Student: The target is a BrnT family toxin from Acetobacteraceae.

Its sequence is: MTATHHAFDWHDEKSAACLAIRGFDFIYAARIFLGEVIEREDTRKDYGETRIQAVGMIEGCRYMVVYTRRGDVTWIISARRMHGKEWKKWQG

The starting antibody Fv, numbered sequentially along its heavy (H:) and light (L:) chains, is: VH: QVQLVQSGAEVKKPGASVKVSCKASGYISTKFEMNWVRQAPGQGLEWMGEITANPDDAYYDEKFQGRVTMTRDTSISTAYMELSRLRSDDTAVYYCAREFIRNGEYEAYWGQGTTVTVSS VL: DIQMTQSPSFLSASVGDRVTITCRASQSIDILLAWYQQKPEKAPKRLIYKASSLQSGVPSRFSGSGSGTEFTLTISSLQPEDFATYYCQQDDDVPYTFGQGTKLEIK

Predicted structure:
């Protein structure tokens, strides 16, 4: 399945908070979509919208980006680094 | 410019606790991730743990599990590392550290270190 | 946990020498390896991140290479100010372990 991610947007305060809290912003995190990503629907809660967990790599590190589709735009909701132990757990 | 400033040196007796602070400035955030590293005299660097965006998701090296607590006070942009039931081999310099990725550049920041001496 | 093994533990060399320090990981860490320099009574300073990327402000005589389990820090022409202890650290998985260090002394 070739999902195409060419246009990105987000709430600016969430991207700024990610930078302040985790040390990177959503511009950086969106780089996972330059390579292959593994995607799963996020069913941890009823969000009132479909949210997708995407896991991909930036320069050897794994990141999880949670997004929703708004038209042709990939709307980024959150991003975080995925450590090796978490990655093994997430794979099941 | 990000700067990490740590609390001053401490002298403790075995069995006591110590709480080292690390105040972040130059980037305003009430929630921030922070790593803690220590170094015993004449020894190498030893990673202790990390407080993440959610305090309940702190990760500690198993060597310190049950004796270490990492917290933060969001009102003053300060992270803390508390080590309990101190022993003489806990004598070390304790550092806070974190990374920023800004404009495609990876930046690493370290506090100046806090010397903790545990002696009878 | 990922174990990091440095060699040598101690290195004596002359100004102008090319020196090489090796770090081995107990499992693949891709390129997620940093090199630090530490001088007495100072906090560590990162020289190299992601195995081969030079930190801004670090002299070009420092270089890093490797991926997977084997990594090398090279100083192409040793200077008097390079007298320090060097550490590798993996950044792949918690706990983010360090190598035991290499003390570099000027002959």
């Amino acid at each position: 399945m070739t999902a195409t991610h060419h246009a990105f947007d987000w709430h600016d305060e969430k991207s700024a908070a990610c930078l302040a809290i985790r040390g990177f912003d959503f511009i950086y995190a969106a780089r996972i979509f330059l390579g292959e990503v593994i995607e799963r629907e996020d069913t941890r809660k009823d969000y009132g919208e479909t949210r997708i967990q995407a896991v991909g790599m930036i320069e050897g590190c794994r990141y999880m980006v949670v997004y929703t589709r708004r038209g042709d735009v990939t709307w980024i909701i959150s991003a975080r680094r995925m450590h090796g132990k978490e990655w093994k757990k997430w794979q099941g | 410019q990000v700067q990490l400033v740590q609390s001053g040196a401490e002298v403790k007796k075995p069995g006591a606790s110590v709480k080292v602070s690390c105040k972040a400035s130059g980037y305003i955030s009430t929630k921030f991730e922070m790593n803690w590293v220590r170094q015993a005299p004449g020894q190498g660097l030893e990673w202790m743990g990390e407080i993440t965006a959610n305090p309940d998701d702190a990760y500690y090296d198993e060597k310190f599990q049950g004796r270490v607590t990492m917290t933060r006070d969001t009102s003053i942009s300060t992270a803390y590392m508390e080590l309990s039931r101190l022993r003489s081999d806990d004598t070390a310099v304790y550092y806070c550290a974190r990374e920023f990725i800004r404009n495609g550049e990876y930046e690493a920041y370290w506090g100046q270190g806090t010397t903790v001496t545990v002696s009878s | 946990d990922i174990q990091m093994t440095q060699s040598p533990s101690f290195l004596s060399a002359s100004v102008g020498d090319r020196v090489t320090i090796t770090c081995r990981a107990s499992q693949s860490i891709d390129i997620l390896l940093a090199w630090y320099q530490q001088k007495p009574e100072k906090a560590p300073k990162r020289l190299i991140y992601k195995a081969s990327s030079l930190q801004s402000g670090v002299p070009s005589r420092f270089s890093g290479s490797g991926s997977g389990t084997e990594f090398t820090l090279t100083i192409s022409s040793l200077q008097p100010e390079d007298f320090a202890t060097y550490y590798c650290q993996q950044d792949d998985d918690v706990p983010y372990t360090f190598g035991q260090g290499t003390k570099l002394e000027i002959k």

Every structure here is predicted, and every binding outcome is computed from those structures rather than measured.

The first candidate changes H:Phe100 to Ile. How does it fare?

Tutor: It is predicted to bind far worse than the start. The phenylalanine, in CDR-H3, rests against target Leu19 and Gly23. With isoleucine in this sequence, the model finds no reliable placement for the antibody, so there are no new contacts to explain the drop. The starting design stays.

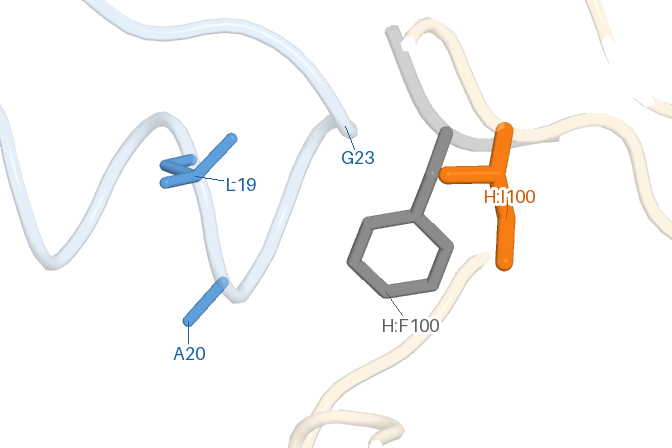
H:Phe100 to Ile near target Leu19, Ala20 and Gly23, with the old side chain gray, the new one orange and target residues blue. Here and below, any dashes link polar atoms that lie close in one sampled model; the description keeps to bonds found in a majority of the models.

Student: What about H:Ile101 to Trp together with L:Ile31 to Arg?

Tutor: That candidate scores far below the start. H:Ile101 makes a backbone hydrogen bond with target Gly23 and lies against target Phe24 and Tyr28, while L:Ile31 in CDR-L1 touches target Glu59. The mutated complex is too uncertain to read. Tryptophan may be too bulky there, but either mutation could be responsible, and neither is kept.

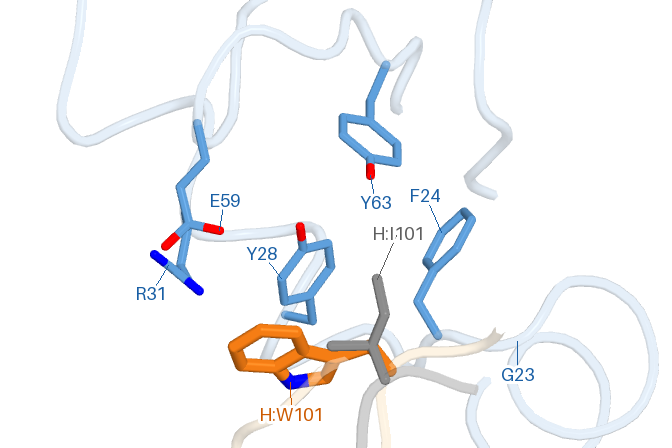
H:Ile101 to Trp among target Gly23, Phe24, Tyr28 and Tyr63.

Student: And H:Ile28 to Thr with H:Ala58 to Asn?

Tutor: The pair is predicted to improve binding and gives the best design so far. Position H:28 in CDR-H1 only grazes target Ala20 with either residue, and H:58 in CDR-H2 makes no lasting contact. Elsewhere, L:Asp92 gains a backbone hydrogen bond with target Gly84, and L:Asp93 bonds to target His83 as L:Tyr96 lets go of it. The benefit of these more polar residues seems indirect and can't be assigned to either alone.

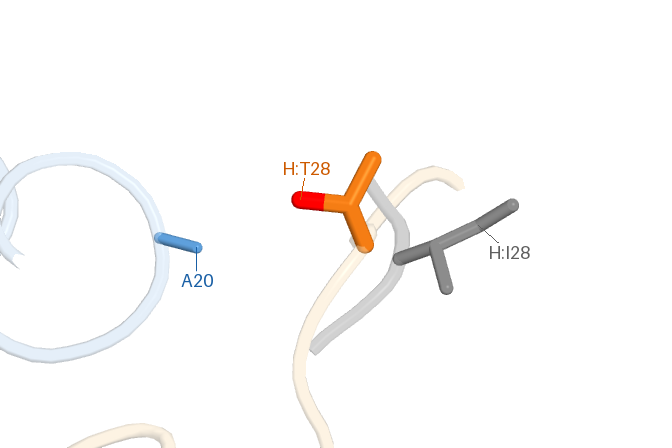
H:Ile28 to Thr beside target Ala20.

Student: With those carried forward, what does L:Pro95 to Trp do?

Tutor: By the model, it makes the antibody much less likely to bind, so proline stays. This CDR-L3 residue hardly reaches target Lys85, yet its replacement leaves no dependable binding arrangement. Proline restricts the backbone, so it may shape the loop for its neighbours, or tryptophan may simply not fit.

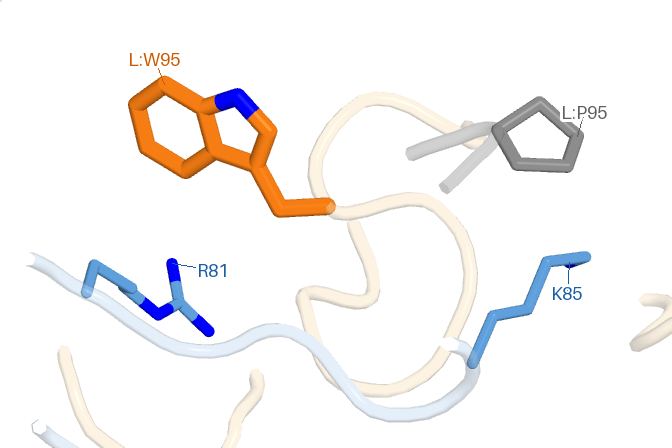
L:Pro95 to Trp, overlaid on the earlier design's pose, near target Arg81 and Lys85.

Student: What happens with H:Phe100 to Ile in the current design?

Tutor: Here it scores above the best design so far and is kept. The phenylalanine now lies against target Gly23, whereas isoleucine only brushes target Leu19 and Gly23, so the contacts don't explain the gain. The same mutation scores far lower without H:Thr28 and H:Asn58, which shows how much a prediction can depend on the surrounding sequence.

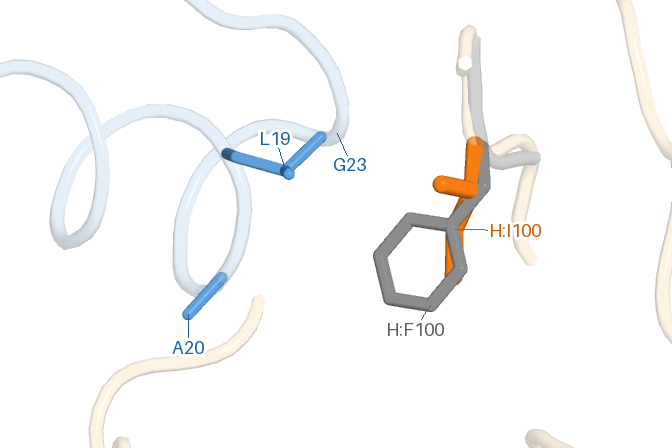
H:Phe100 to Ile with target Leu19, Ala20 and Gly23.

Student: How does H:Ser29 to Val compare?

Tutor: It is predicted to bind far worse, and serine stays. In this design the CDR-H1 serine has no consistent target contact. Valine settles against target Ala20, but L:Asp92 loses its backbone hydrogen bond with target Gly84. One possibility is that the branched side chain shifts how the antibody sits, costing more than the hydrophobic contact adds.

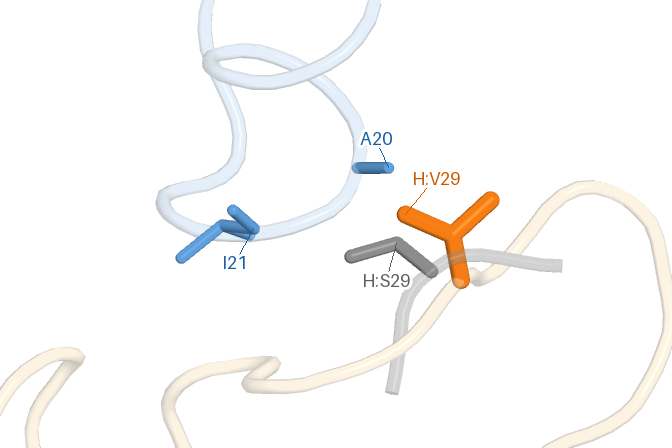
H:Ser29 to Val next to target Ala20 and Ile21.

Student: What about H:Lys31 to Asn plus H:Ile100 to Leu?

Tutor: That candidate scores about level with the best design so far and isn't carried forward. Asparagine in CDR-H1 meets target Ile21 more fully than lysine does, leucine sits more closely against target Gly23, and H:Arg102 picks up target Leu19. The extra contact brings no net predicted gain, although the mutations could be offsetting each other.

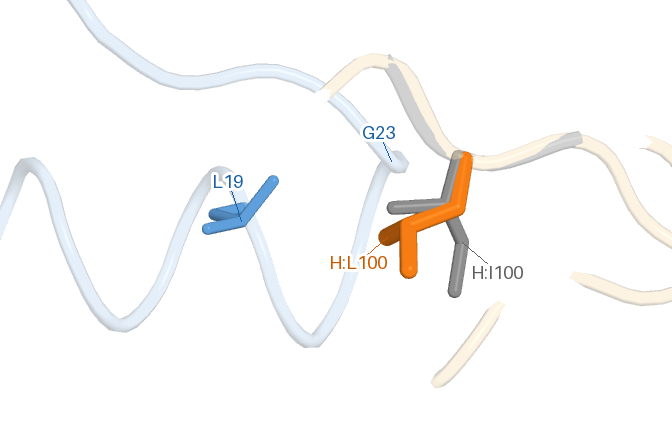
H:Ile100 to Leu alongside target Leu19 and Gly23.

Student: And H:Phe32 to Val combined with H:Ile101 to Phe?

Tutor: Together they are predicted to impair binding severely, and both are dropped. H:Phe32 only skims target Ala20 and Ile21, so its ring may mainly support CDR-H1. An aromatic ring at H:101 could crowd target Phe24 and Tyr28, where isoleucine fits. The model can't place this candidate with confidence, and the two effects can't be separated.

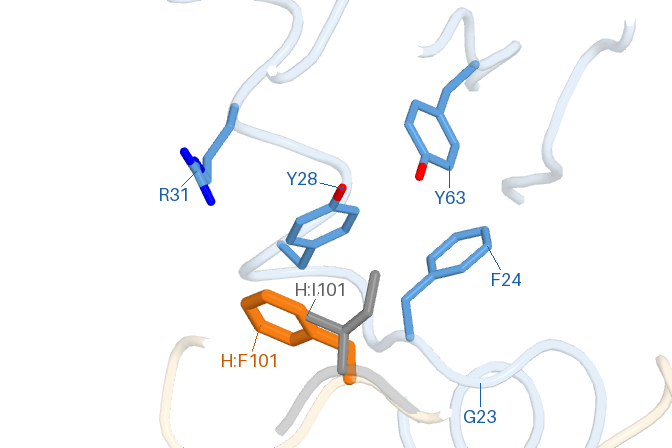
H:Ile101 to Phe, overlaid on the earlier design's pose, with target Gly23, Phe24 and Tyr28.

Student: What comes of H:Lys31 to Leu with L:Asp93 to Glu?

Tutor: It scores far below the best design so far, which stands. L:Asp93 in CDR-L3 hydrogen bonds to target His83 and the backbone of target Gly84 and Lys85, and forms a salt bridge with that lysine. Glutamate still touches the lysine but loses those bonds, pairing with target Lys88 instead. Target His83 also trades its contact with L:Val94 for L:Tyr96, while H:Leu31 leans on target Ile21. Glutamate's extra carbon plausibly carries the charge past a closely fitted polar site, though the leucine may contribute too.

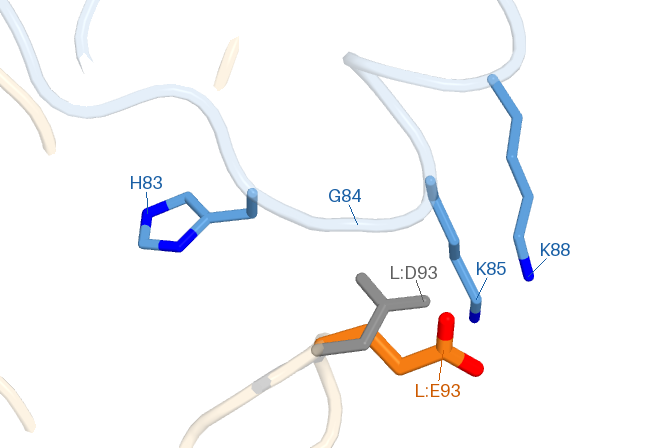
L:Asp93 to Glu with target His83, Gly84, Lys85 and Lys88.

Student: How about H:Ile101 to Leu on its own?

Tutor: The model rates it much less likely to bind, so isoleucine stays. Leucine keeps the backbone bond with target Gly23 and the contacts with target Phe24 and Tyr28. However, H:Tyr106 loses both its hydrogen bond and its packing with target Glu59. Isoleucine branches closer to the backbone, and that shape may help position the rest of CDR-H3.

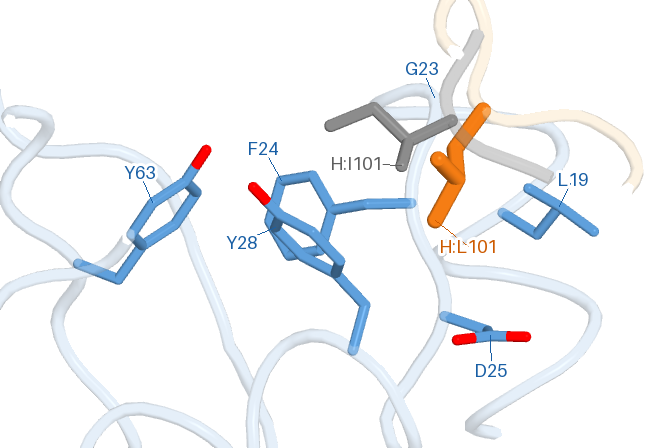
H:Ile101 to Leu among target Gly23, Phe24, Tyr28 and Tyr63.

Student: What if L:Lys50 to Asn accompanies L:Asp93 to Glu?

Tutor: That combination is predicted to bind far worse and is set aside. L:Lys50 in CDR-L2 lies along target Glu59 and hydrogen bonds to its backbone, while L:Asp93 holds target His83 through Lys85. With both polar sites altered, no trustworthy complex emerges, and this candidate can't tell us which matters more.

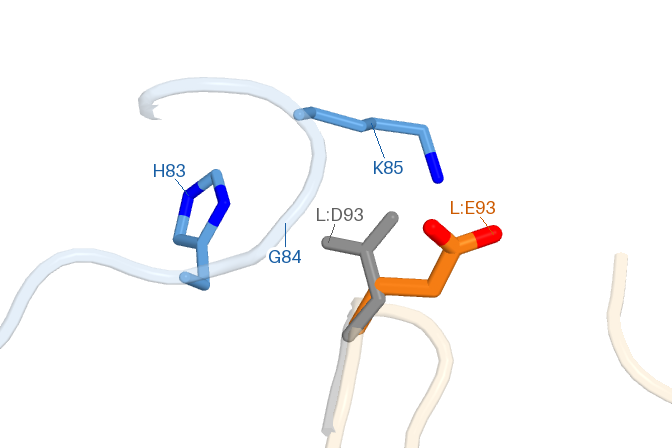
L:Asp93 to Glu, overlaid on the earlier design's pose, beside target His83, Gly84 and Lys85.

Student: What does L:Asp91 to Pro do?

Tutor: It is predicted to impair binding sharply, and aspartate remains. This CDR-L3 residue hydrogen bonds through its backbone to target Arg81, and with proline the antibody's placement becomes uncertain. Proline may distort that backbone, and it also removes a negative charge near the arginine.

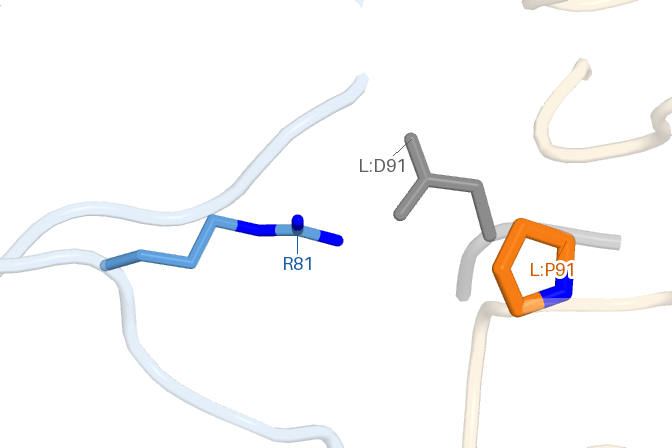
L:Asp91 to Pro next to target Arg81.

Student: And L:Lys50 to Asn alone?

Tutor: It scores far below the best design so far, so this mutation is damaging even with L:Asp93 intact. Again the model gives no reliable complex. Asparagine is probably too short to reproduce lysine's bond to the backbone of target Glu59, and it lacks a positive charge to complement that acidic residue. Lysine stays.

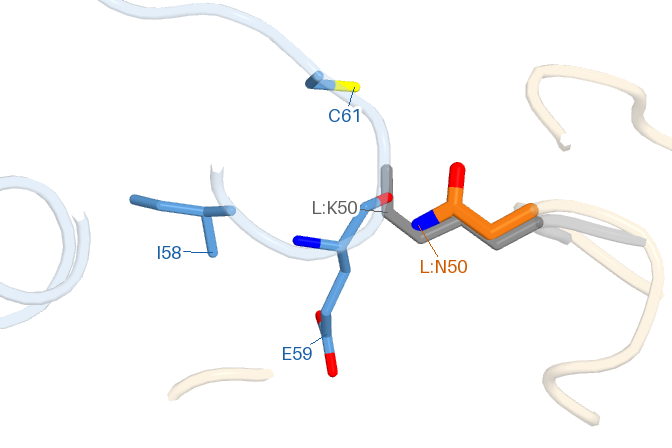
L:Lys50 to Asn, overlaid on the earlier design's pose, near target Ile58, Glu59 and Cys61.

Student: How does H:Met34 to Leu with L:Asp30 to Gly fare?

Tutor: This candidate is more likely to bind, by the model, and becomes the best design so far. Neither residue at H:34 in CDR-H1 holds a target contact. L:Asp30 in CDR-L1 lightly touches target Met57 and Gly60, and glycine gives that up, while H:Tyr27 gains contact with target Leu19. Removing an acid near target Glu59 might help, as might altered loop packing, but neither mutation is tested alone.

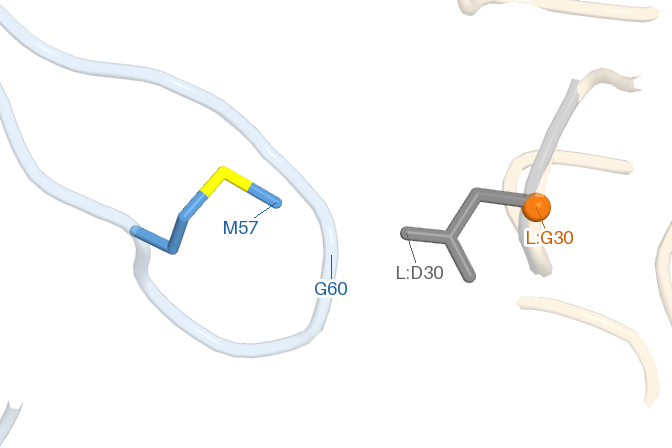
L:Asp30 to Gly beside target Met57 and Gly60.

Student: From that design, what about H:Tyr106 to Arg?

Tutor: It is predicted to bind far worse and isn't kept. The CDR-H3 tyrosine both hydrogen bonds to and presses against target Tyr28 and Glu59. Arginine keeps a bond to the former and forms a salt bridge with the latter, but loses the packing. Other polar contacts appear, including a salt bridge from L:Lys50 to target Glu59, while H:Tyr27 leaves target Leu19 and L:Asp93 no longer packs against target Lys85. The ring's fit seems to be worth more than added charge pairing.

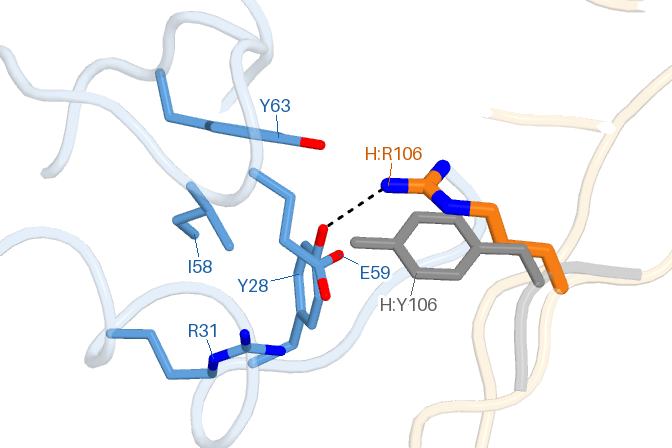
H:Tyr106 to Arg with target Tyr28, Arg31 and Glu59.

Student: What happens with H:Thr28 to Gly and L:Leu32 to Tyr?

Tutor: By the model, binding becomes much less likely, and both are discarded. H:Thr28 scarcely meets target Ala20, whereas L:Leu32 in CDR-L1 sits against target Gly60 and Cys61. The candidate has no well-defined position on the target. Tyrosine could crowd that target loop, or glycine could loosen CDR-H1.

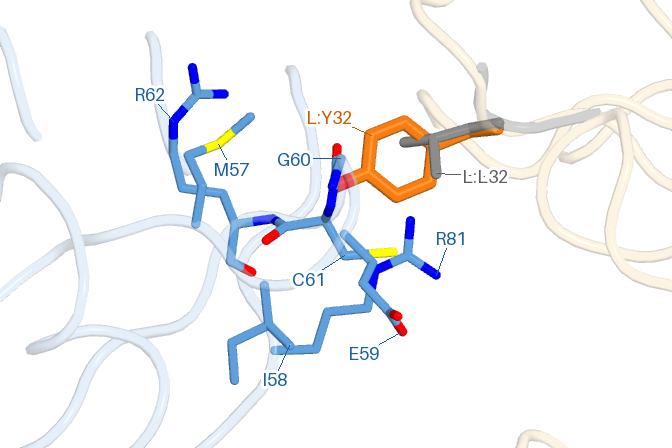
L:Leu32 to Tyr, overlaid on the earlier design's pose, near target Gly60, Cys61 and Arg81.

Student: And H:Tyr59 to Trp with L:Ile31 to Thr?

Tutor: That scores below the best design so far, which stays. H:Tyr59 in CDR-H2 rests on target Lys85, a contact tryptophan doesn't maintain. L:Ile31 lies against target Gly60, while the smaller, more polar threonine only brushes target Glu59. L:Lys50 also loses its bond to that glutamate's backbone, though H:Arg98 gains one to the backbone of target Ile21. Looser packing at either mutated site could explain the decline.

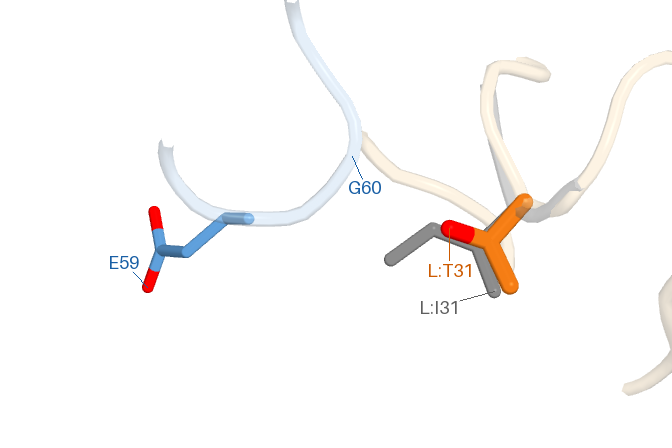
L:Ile31 to Thr next to target Glu59 and Gly60.

Student: What about H:Thr28 to Phe with H:Ser29 to Tyr?

Tutor: The pair is predicted to impair binding and isn't adopted. Phenylalanine loses threonine's faint contact with target Ala20. H:Ser29 touches that alanine in this design, and tyrosine spreads across target Ala16, Ala17, Ala20 and Ile21. H:Arg98 gains a bond to the backbone of target Ile21, but H:Tyr27 loses target Leu19. The added rings may displace CDR-H1 even as the tyrosine covers more surface.

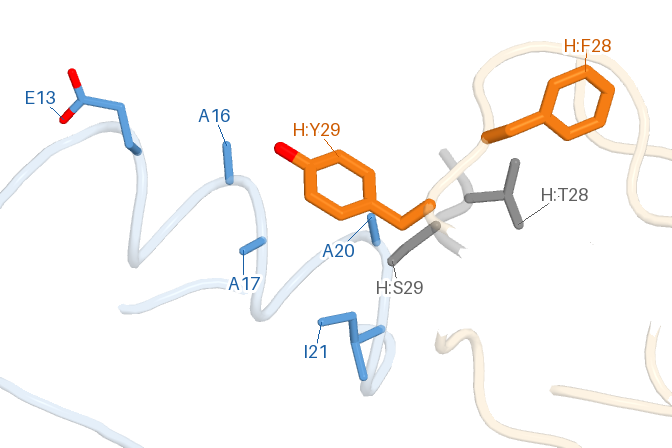
H:Ser29 to Tyr and H:Thr28 to Phe with target Ala16, Ala17, Ala20 and Ile21.

Student: Which design is best overall?

Tutor: The one carrying H:Ile28 to Thr, H:Met34 to Leu, H:Ala58 to Asn, H:Phe100 to Ile and L:Asp30 to Gly. It is predicted to bind far better than the start, with a confidently modelled interface.

Its sequence is: VH: QVQLVQSGAEVKKPGASVKVSCKASGYTSTKFELNWVRQAPGQGLEWMGEITANPDDNYYDEKFQGRVTMTRDTSISTAYMELSRLRSDDTAVYYCAREIIRNGEYEAYWGQGTTVTVSS VL: DIQMTQSPSFLSASVGDRVTITCRASQSIGILLAWYQQKPEKAPKRLIYKASSLQSGVPSRFSGSGSGTEFTLTISSLQPEDFATYYCQQDDDVPYTFGQGTKLEIK

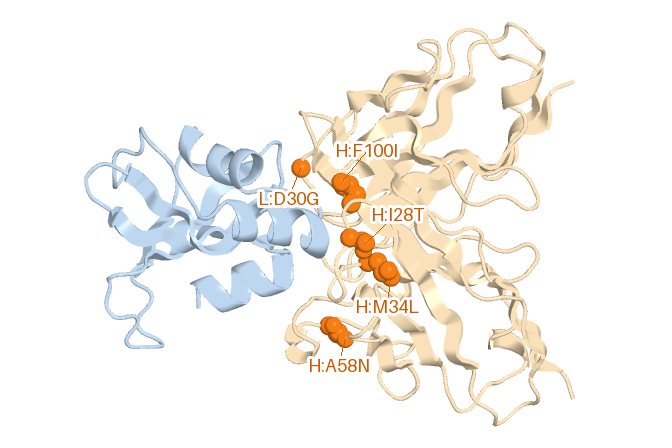
The whole final complex, with the target pale blue, the binder pale orange and side chains that differ from the start as orange spheres.

Student: What does this target want from a binder?

Tutor: The predictions favor a close fit at three patches. Around target Leu19 to Tyr28, they favor isoleucine specifically at H:101, bonded to the backbone of target Gly23 and packed against target Phe24 and Tyr28. The acidic H:Glu33 pairs with target Arg22, H:Arg98 bonds to the backbone of target Ala20, and H:Tyr27 covers target Leu19, though no candidate varies those three. A small serine suits H:29.

Around target Glu59 to Cys61, they favor an aromatic hydrogen bonder at H:106, a long positive side chain at L:50, and aliphatic residues at L:31 and L:32. Around target Arg81 to Lys85, they favor an undisturbed CDR-L3, with L:Asp91, L:Pro95 and a short acid at L:93. The evidence for L:31, L:32 and L:93 comes only from paired mutations.

They argue against adding bulk at these sites, trading ring packing for charge, or assuming that a conservative swap such as isoleucine to leucine is harmless. The predicted gains come from mutations whose new residues touch the target little or not at all, leaving the main anchors in place.